# A minibinder against TatB, mutation by mutation

Our target was the preprotein translocase subunit TatB from Bacillota, possibly just one domain of it: MSENKYFIDARGRNCPEPVLLTRKALNSFSGEKIEVAVDSPTARENVIRMVKNKGYKISVEEKEGEYYLTITR

We began with this 89-residue minibinder: SLYANYKQFVLLRVVFLFKDDKGEDREEIYDFEIPRKIVKSREDLKRRATRAVVDFFRAMYGPSRPFFATVYLIGPKGELSKLMEIRVN

Predicted starting complex, target first:
């Protein structure tokens, strides 16, 4: 049955560290969904660029100046 | 906007060129933030950028992989100007 979703809290990190955290999770996680929290537009765009280049699907939800990125296969 | 952090950070766009494990050319682009308040000069910015860029590349792609990187300053309207180039053999 489905894997649990995996959450990465990358808020407060200097860009481009959120990309490193996301890539590490993608490389080691066997589930189908990863959620990443970032708090800057720079981090949002870095993560989007990286995961789209790798063929993942991504959606973005903004809440009070923070961004929650949902990455799926 | 994409560059809302401009007042607080020097924004950099870094274009990496390197060969992957199969010998194929790769181009990867990442944006970096360096807090403006800690930058003392253009030369200080270059030193900080070099450390950040090299550390990031090695964390992402391995400590021994050669690469070339072009580092651009991103202006308040997204305009790019070249800051420096880095080559690690």
């Amino acid at each position: 049955m489905s894997e649990n979703k995996y959450f990465i809290d990358a808020r407060g990190r200097n860009c481009p560290e959120p990309v490193l955290l996301t890539r590490k999770a993608l490389n080691s996680f066997s589930g189908e969904k990863i959620e990443v929290a970032v708090d800057s537009p720079t981090a949002r765009e870095n993560v989007i660029r990286m995961v789209k280049n790798k063929g993942y699907k991504i959606s973005v939800e903004e809440k009070e100046g923070e961004y929650y990125l949902t990455i799926t296969r | 906007s994409l560059y809302a952090n401009y007042k607080q950070f020097v924004l950099l766009r870094v274009v990496f060129l390197f060969k992957d494990d199969k010998g194929e050319d790769r181009e990867e682009i990442y944006d970096f933030e360096i807090p403006r308040k800690i930058v003392k000069s253009r030369e200080d910015l270059k030193r900080r950028a070099t450390r950040a860029v090299v550390d990031f590349f090695r964390a992402m792609y391995g400590p021994s992989r050669p690469f070339f990187a072009t580092v651009y300053l991103i202006g308040p309207k997204g305009e790019l100007s070249k800051l420096m180039e880095i080559r690690v053999n």

Every structure and outcome here was computed, and none came from an assay.

Picture the site as two target helices with neighbouring loops. In the starting model, the binder's second strand, from Y30 to E33, ran past the target's C15, P16, T42, N46 and R49. The binder's first helix laid F56, A59 and M60 over a greasy patch around the target's V19 and L20. In each round, a script mutated the best design so far, which I'll call the incumbent.

## Round 1: positions 13, 32 and 61

With R13->T, F32->Y and Y61->M, the binder's predicted engagement with the target faded sharply. The binder's R13, on the first strand, had sat near the like charge of the target's R49. Its F32 had rested on the target's P16, and its helical Y61 had grazed R23. The variant could not be placed reliably, so we couldn't tell whether the new hydroxyl beside proline or either other change was responsible.

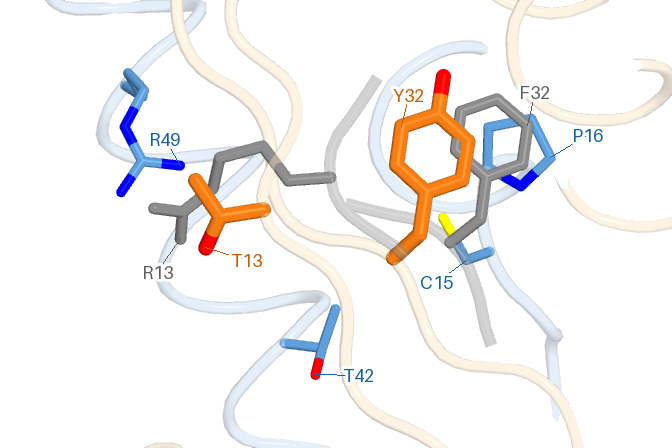
Binder mutations F32->Y and R13->T, with old side chains in gray, new ones in orange, and target C15, P16, T42 and R49 in blue. Dashes in these pictures mark polar contacts in a single prediction; the discussion ignores those that don't recur across predictions.

## Round 2: position 33

With E33->D included, the binder was expected to track the incumbent closely. On the second strand, glutamate had touched the target's C15 and T42 and hydrogen-bonded to T42. Aspartate, one carbon shorter, gave up T42 but stayed against C15 and bonded to its backbone. That looked like an even trade, and we kept E33.

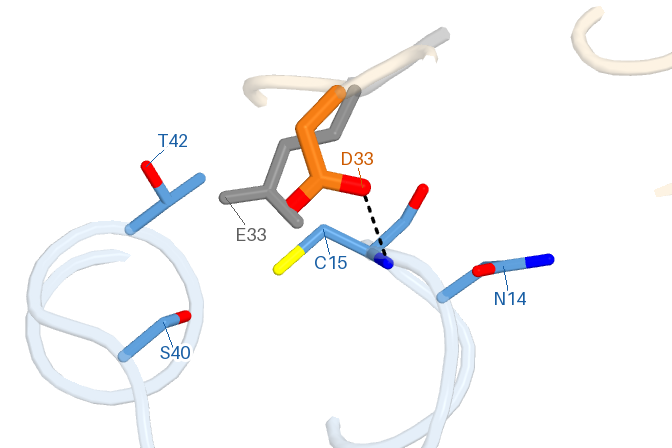
Binder E33->D beside target N14, C15, S40 and T42.

## Round 3: positions 31, 32 and 33

Following D31->S, F32->L and E33->Y, computed affinity fell far below the incumbent's. The binder's D31 had made a salt bridge to the target's R49 and a backbone hydrogen bond to N46. Together, these mutations stripped two carboxylates from the second strand and took away the ring that lay on the target's P16. No trustworthy complex emerged to separate their effects.

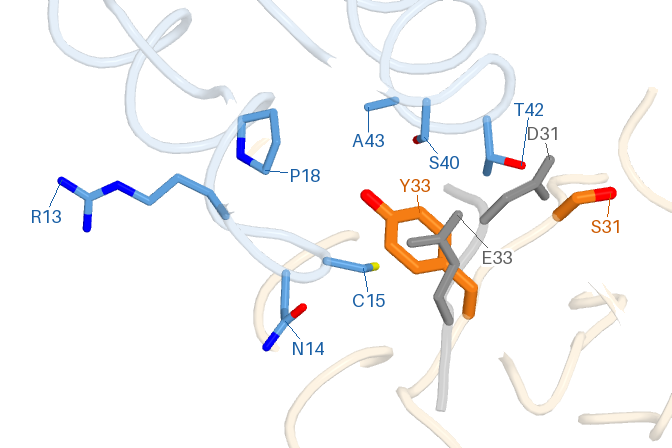
Binder E33->Y and D31->S among target R13, N14, C15, S40 and T42.

## Round 4: positions 2, 31 and 33

Once L2->E, D31->H and E33->L were made, recognition of the target was predicted to deteriorate badly. The binder's L2, in the opening loop, had leaned on the target's E45, so glutamate there risked repulsion. The strand also lost both acids again, and leucine's side chain cannot hydrogen-bond. These were only suspects, since the binding geometry was uncertain.

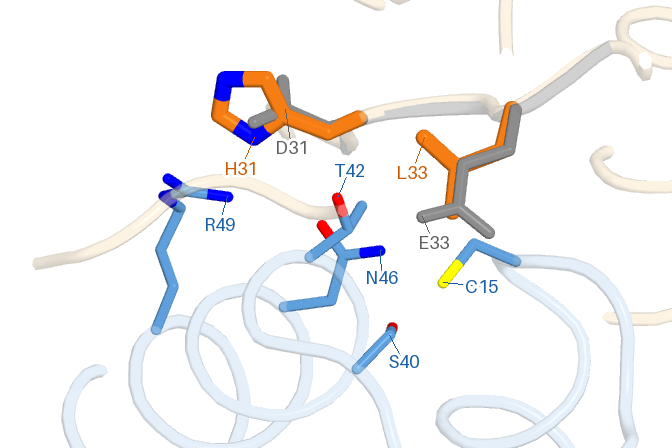
Binder E33->L and D31->H, overlaid on the earlier design's pose, with target C15, T42, N46 and R49.

## Round 5: position 31

Modeling suggested that, upon D31->T, the binder gained affinity, and this variant became the incumbent. Threonine gave up the salt bridge to the target's R49, kept the backbone bond to N46, and packed against T42. Elsewhere, the binder's F9 met the target's N14, and its Y30 met N46. Its R13 no longer sat close to R49, while its E33 let go of T42.

Threonine's branched side chain suits a strand, and the new packing may have outweighed the lost bonds. Notice that the salt bridge was dispensable in this setting.

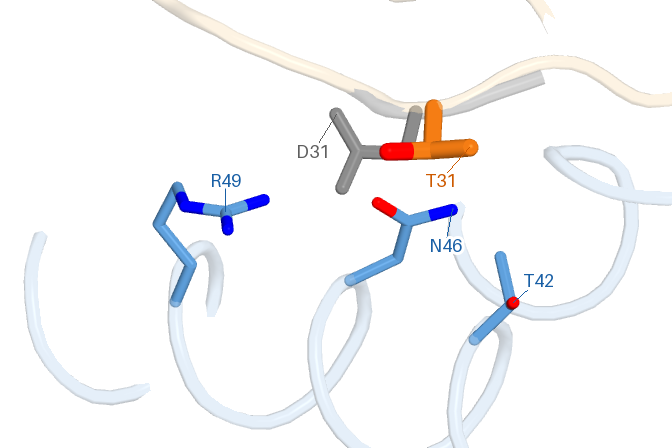
Binder D31->T beside target T42, N46 and R49.

## Round 6: positions 29, 33 and 60

Predicted binding with I29->S, E33->Y and M60->Q worsened greatly. In the incumbent, the binder's I29 had made a backbone hydrogen bond to the target's R49, and its E33 had gripped C15, partly backbone to backbone. Its M60 had covered the target's V19, L20 and R23. Serine favors strands less than isoleucine, tyrosine is bulky, and glutamine is polar for that patch. Without a dependable model, I can't choose among those explanations.

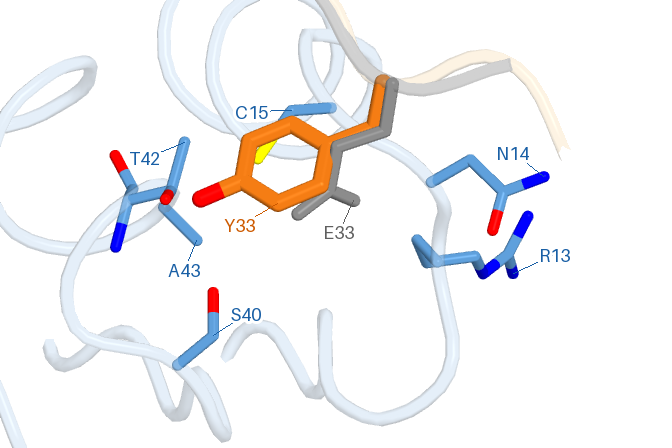
Binder E33->Y, overlaid on the earlier design's pose, near target N14, C15, S40 and T42.

## Round 7: positions 2 and 56

The L2->A, F56->W variant's engagement likely weakened relative to the incumbent's. Binder position 2 only brushed the target, before and after. On the helix, phenylalanine had covered the target's P16, V19 and L20, whereas tryptophan hydrogen-bonded to P16's backbone but left L20.

The binder's Y30 gained the target's M50, but its F9, E28 and I29 lost their contacts with N14, N53 and R49, respectively. Perhaps the larger ring shifted the fit, though it wasn't tested alone.

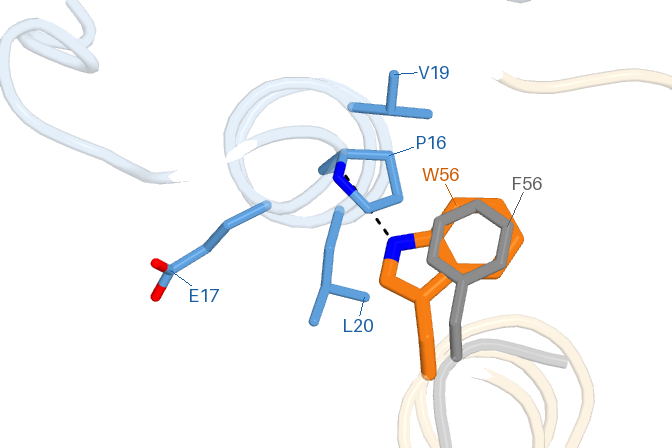
Binder F56->W against target P16, E17, V19 and L20.

## Round 8: positions 33 and 60

As long as it carried E33->A and M60->G, the binder was expected to underperform the incumbent by a wide margin. Alanine removed the carboxylate beside the target's C15. Glycine removed the side chain covering the target's V19 and L20, and it also tends to loosen helices. Either could have mattered, and the prediction settled on no convincing arrangement.

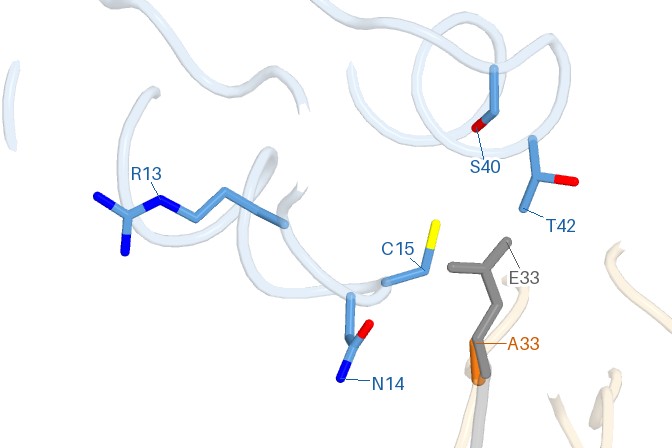
Binder E33->A near target R13, N14, C15, S40 and T42.

## Round 9: positions 4 and 84

After A4->P and M84->K, predicted affinity increased, and both mutations were carried forward. In the binder's opening loop, alanine had made no lasting contact, but proline settled against the target's P41. The binder's Y30 also picked up the target's M50. Proline offers a nonpolar ring and may have stiffened the loop. Position 84, on the fourth strand, stayed clear of the target, yet we can't exclude an indirect contribution from it.

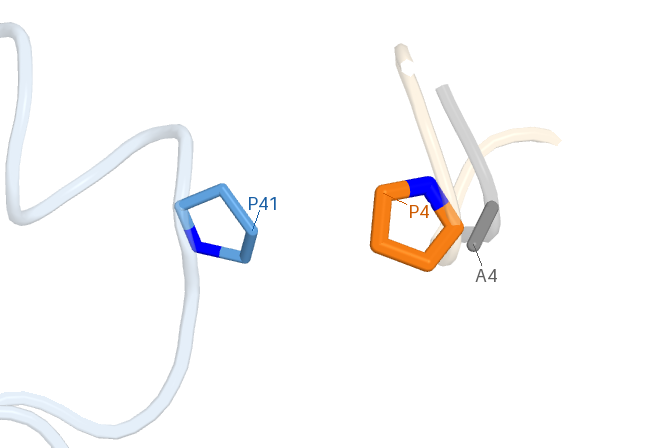
Binder A4->P beside target P41.

## Round 10: positions 6, 31 and 70

With Y6->S, T31->D and T70->V in place, modeled recognition improved, and all three entered the incumbent. Aspartate at binder position 31 gave up threonine's packing on the target's T42, kept the N46 backbone bond, and restored the R49 salt bridge. The binder's I29 traded its backbone bond to R49 for packing, its E28 lost a hydrogen bond to N53, and its R13 again approached R49.

Hadn't we gained by removing this aspartate? We had, but in a different background. Positions 6, in the loop, and 70, on the third strand, had no steady hold on the target, although valine may have stabilized that strand. The contacts alone didn't explain the gain.

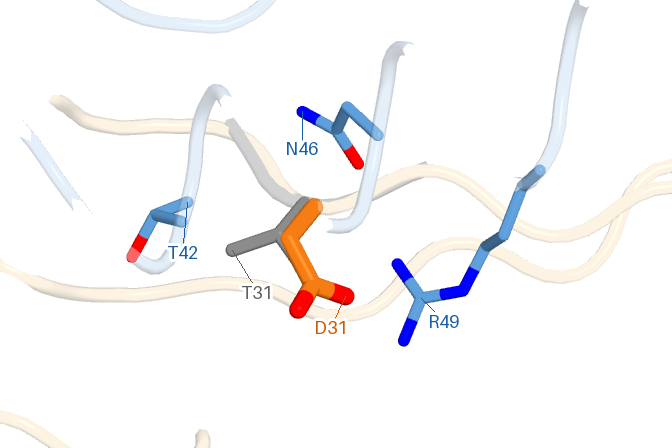
Binder T31->D with target T42, N46 and R49.

## Round 11: position 60

Upon M60->D, modeling indicated that the binder lost affinity. Aspartate stayed against the target's R23 and formed salt bridges with R23 and K54, but abandoned methionine's contacts with V19 and L20. The binder's I29 also slipped off the target's R49. This mutation came alone, so it offered a cleaner lesson: the charge pairs apparently couldn't repay the lost hydrophobic cover. Aspartate's poor fit in helices may have added to the cost.

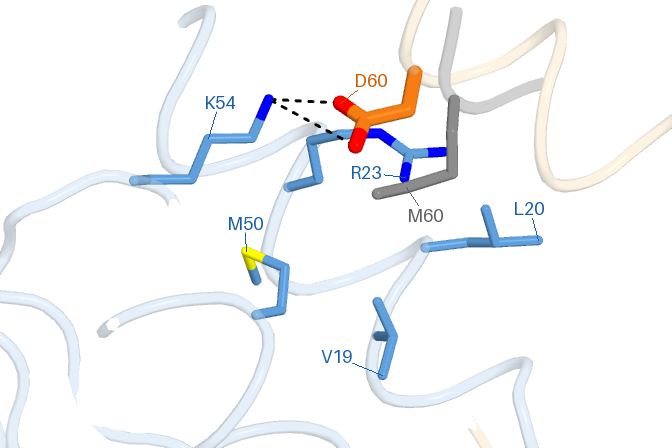
Binder M60->D among target V19, L20, R23, M50 and K54.

## Round 12: positions 28 and 79

Computed binding with E28->D and E79->N worsened. The binder's E28, on the second strand, had packed against the target's N53, which the shorter aspartate hardly reached. Its I29 lost the target's R49 as well. Position 79, on the fourth strand, made no stable contact either way. Reduced reach at 28 was a plausible cause, but the pairing left it unproven.

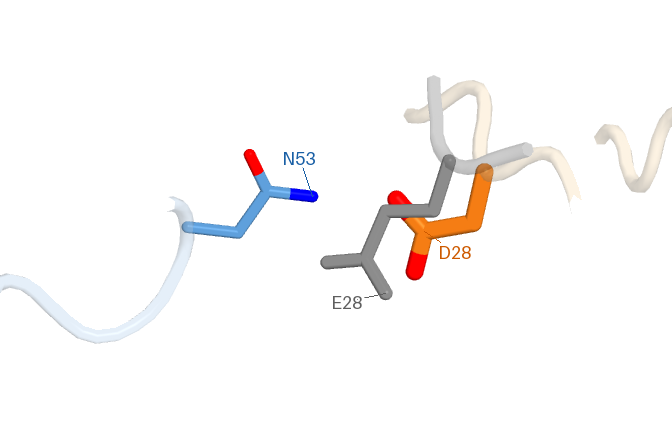
Binder E28->D beside target N53.

## Round 13: positions 31 and 33

For D31->G with E33->V, predicted engagement dropped steeply. The binder's side chains here had paired with the target's R49 and nestled against C15 and T42. Glycine could have slackened the strand that bonded to the target's N46 and C15, while valine offered no polar tip. The variant's position on the target was too doubtful to check either idea.

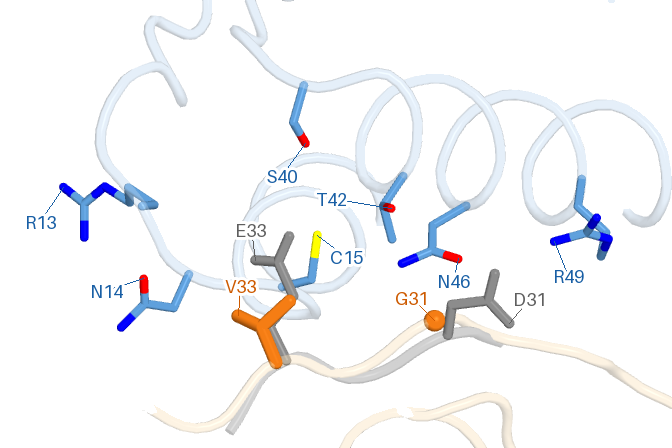
Binder E33->V and D31->G near target C15, T42, N46 and R49.

## Round 14: position 26

With R26->E included, the binder was predicted to underperform the incumbent. Arginine, on the second strand, had only skimmed the target's N53, and glutamate made no steady contact. The effects spread along the strand: the binder's E28 lost N53, its D31 lost the R49 salt bridge, and its I29 swapped packing on R49 for a backbone bond. Reversing a charge near the already acidic E28 may have disturbed how the strand lay.

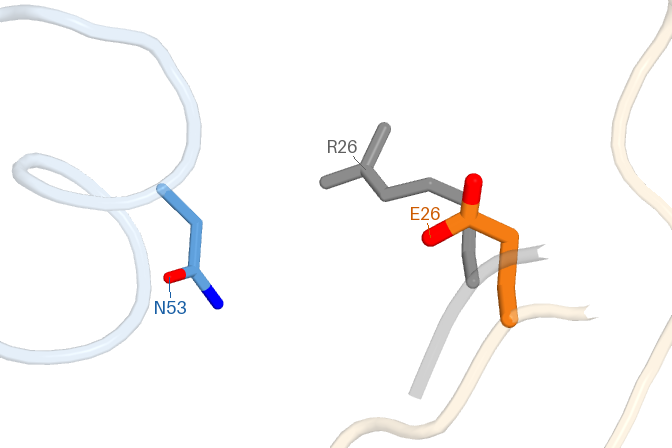
Binder R26->E near target N53.

## Round 15: positions 5 and 30

Following N5->Y and Y30->F, modeled affinity decreased greatly. Yet the binder's F30 packed on the target's V19, N46 and M50, just as tyrosine had. In the loop, Y5 lost asparagine's faint touch on the target's T42, and the binder's E28 came off N53. Such small contact changes didn't account for so large a drop, and we couldn't separate the missing hydroxyl from the bulkier loop.

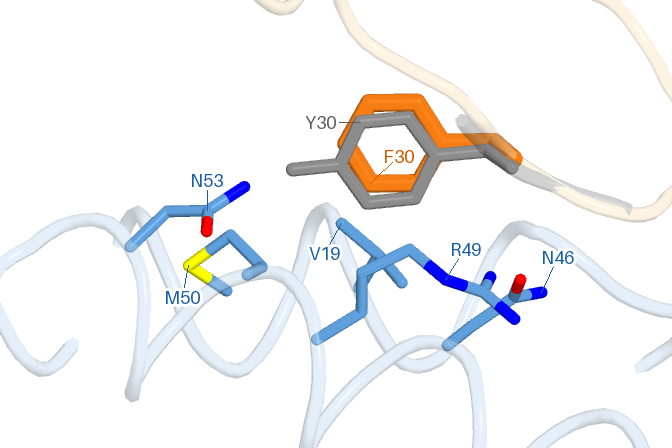
Binder Y30->F among target V19, N46, R49, M50 and N53.

## Round 16: positions 29, 30 and 60

With I29->V, Y30->W and M60->E, recognition was expected to deteriorate severely. Valine shortened the binder side chain resting on the target's R49, and tryptophan enlarged the ring lying among V19, N46 and M50. Glutamate put a charge where methionine had covered V19 and L20, echoing round 11. No credible docking resulted, so the blame stayed unassigned.

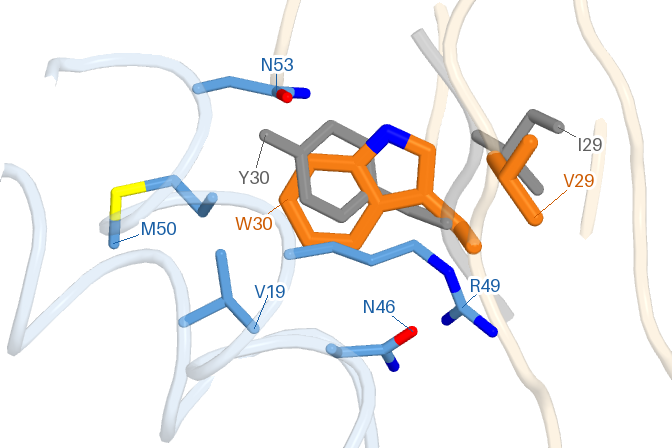
Binder Y30->W and I29->V with target V19, N46, R49, M50 and N53.

## The final design and the target's preferences

The best design overall came from round 10: SLYPNSKQFVLLRVVFLFKDDKGEDREEIYDFEIPRKIVKSREDLKRRATRAVVDFFRAMYGPSRPFFAVVYLIGPKGELSKLKEIRVN

It differed from the start by A4->P, Y6->S, T70->V and M84->K, with position 31 back at aspartate. Its interface was modeled with confidence, and it was predicted to bind far better than the starting design.

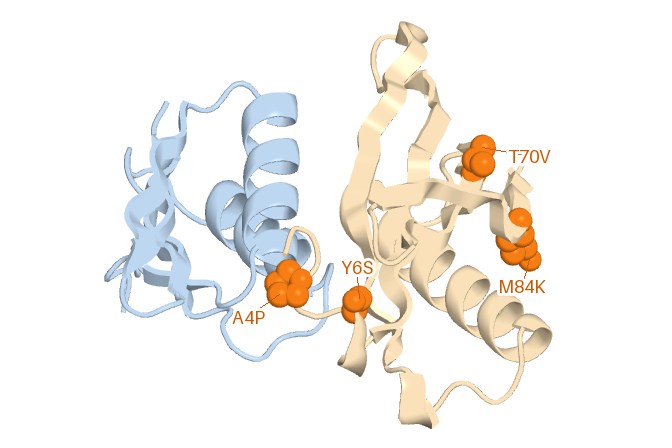
The whole final complex, with the target in pale blue, the binder in pale orange, and side chains that differ from the start as orange spheres.

So what did the predictions favor? On the binder's helix, they favored nonpolar cover, from F56, A59 and M60, for the target's P16, V19 and L20. On the second strand, the best design kept Y30 against the target's V19, N46 and M50, and F32 on P16, although neither ring was changed alone. Position 31 accepted aspartate or threonine, both preserving the backbone bond to the target's N46. At 33, either acid served beside the target's C15. Around the edges, the favored design set P4, F9, E28 and I29 against the target's P41, N14, N53 and R49, respectively.

The clearest things to avoid were aspartate at binder position 60, despite its salt bridges, and charge reversal at 26. Variants with larger rings at 30 or 56, or without an acid at 33, also fared poorly, though always alongside other mutations. Overall, the predictions favored a well-seated strand beside a covered hydrophobic patch.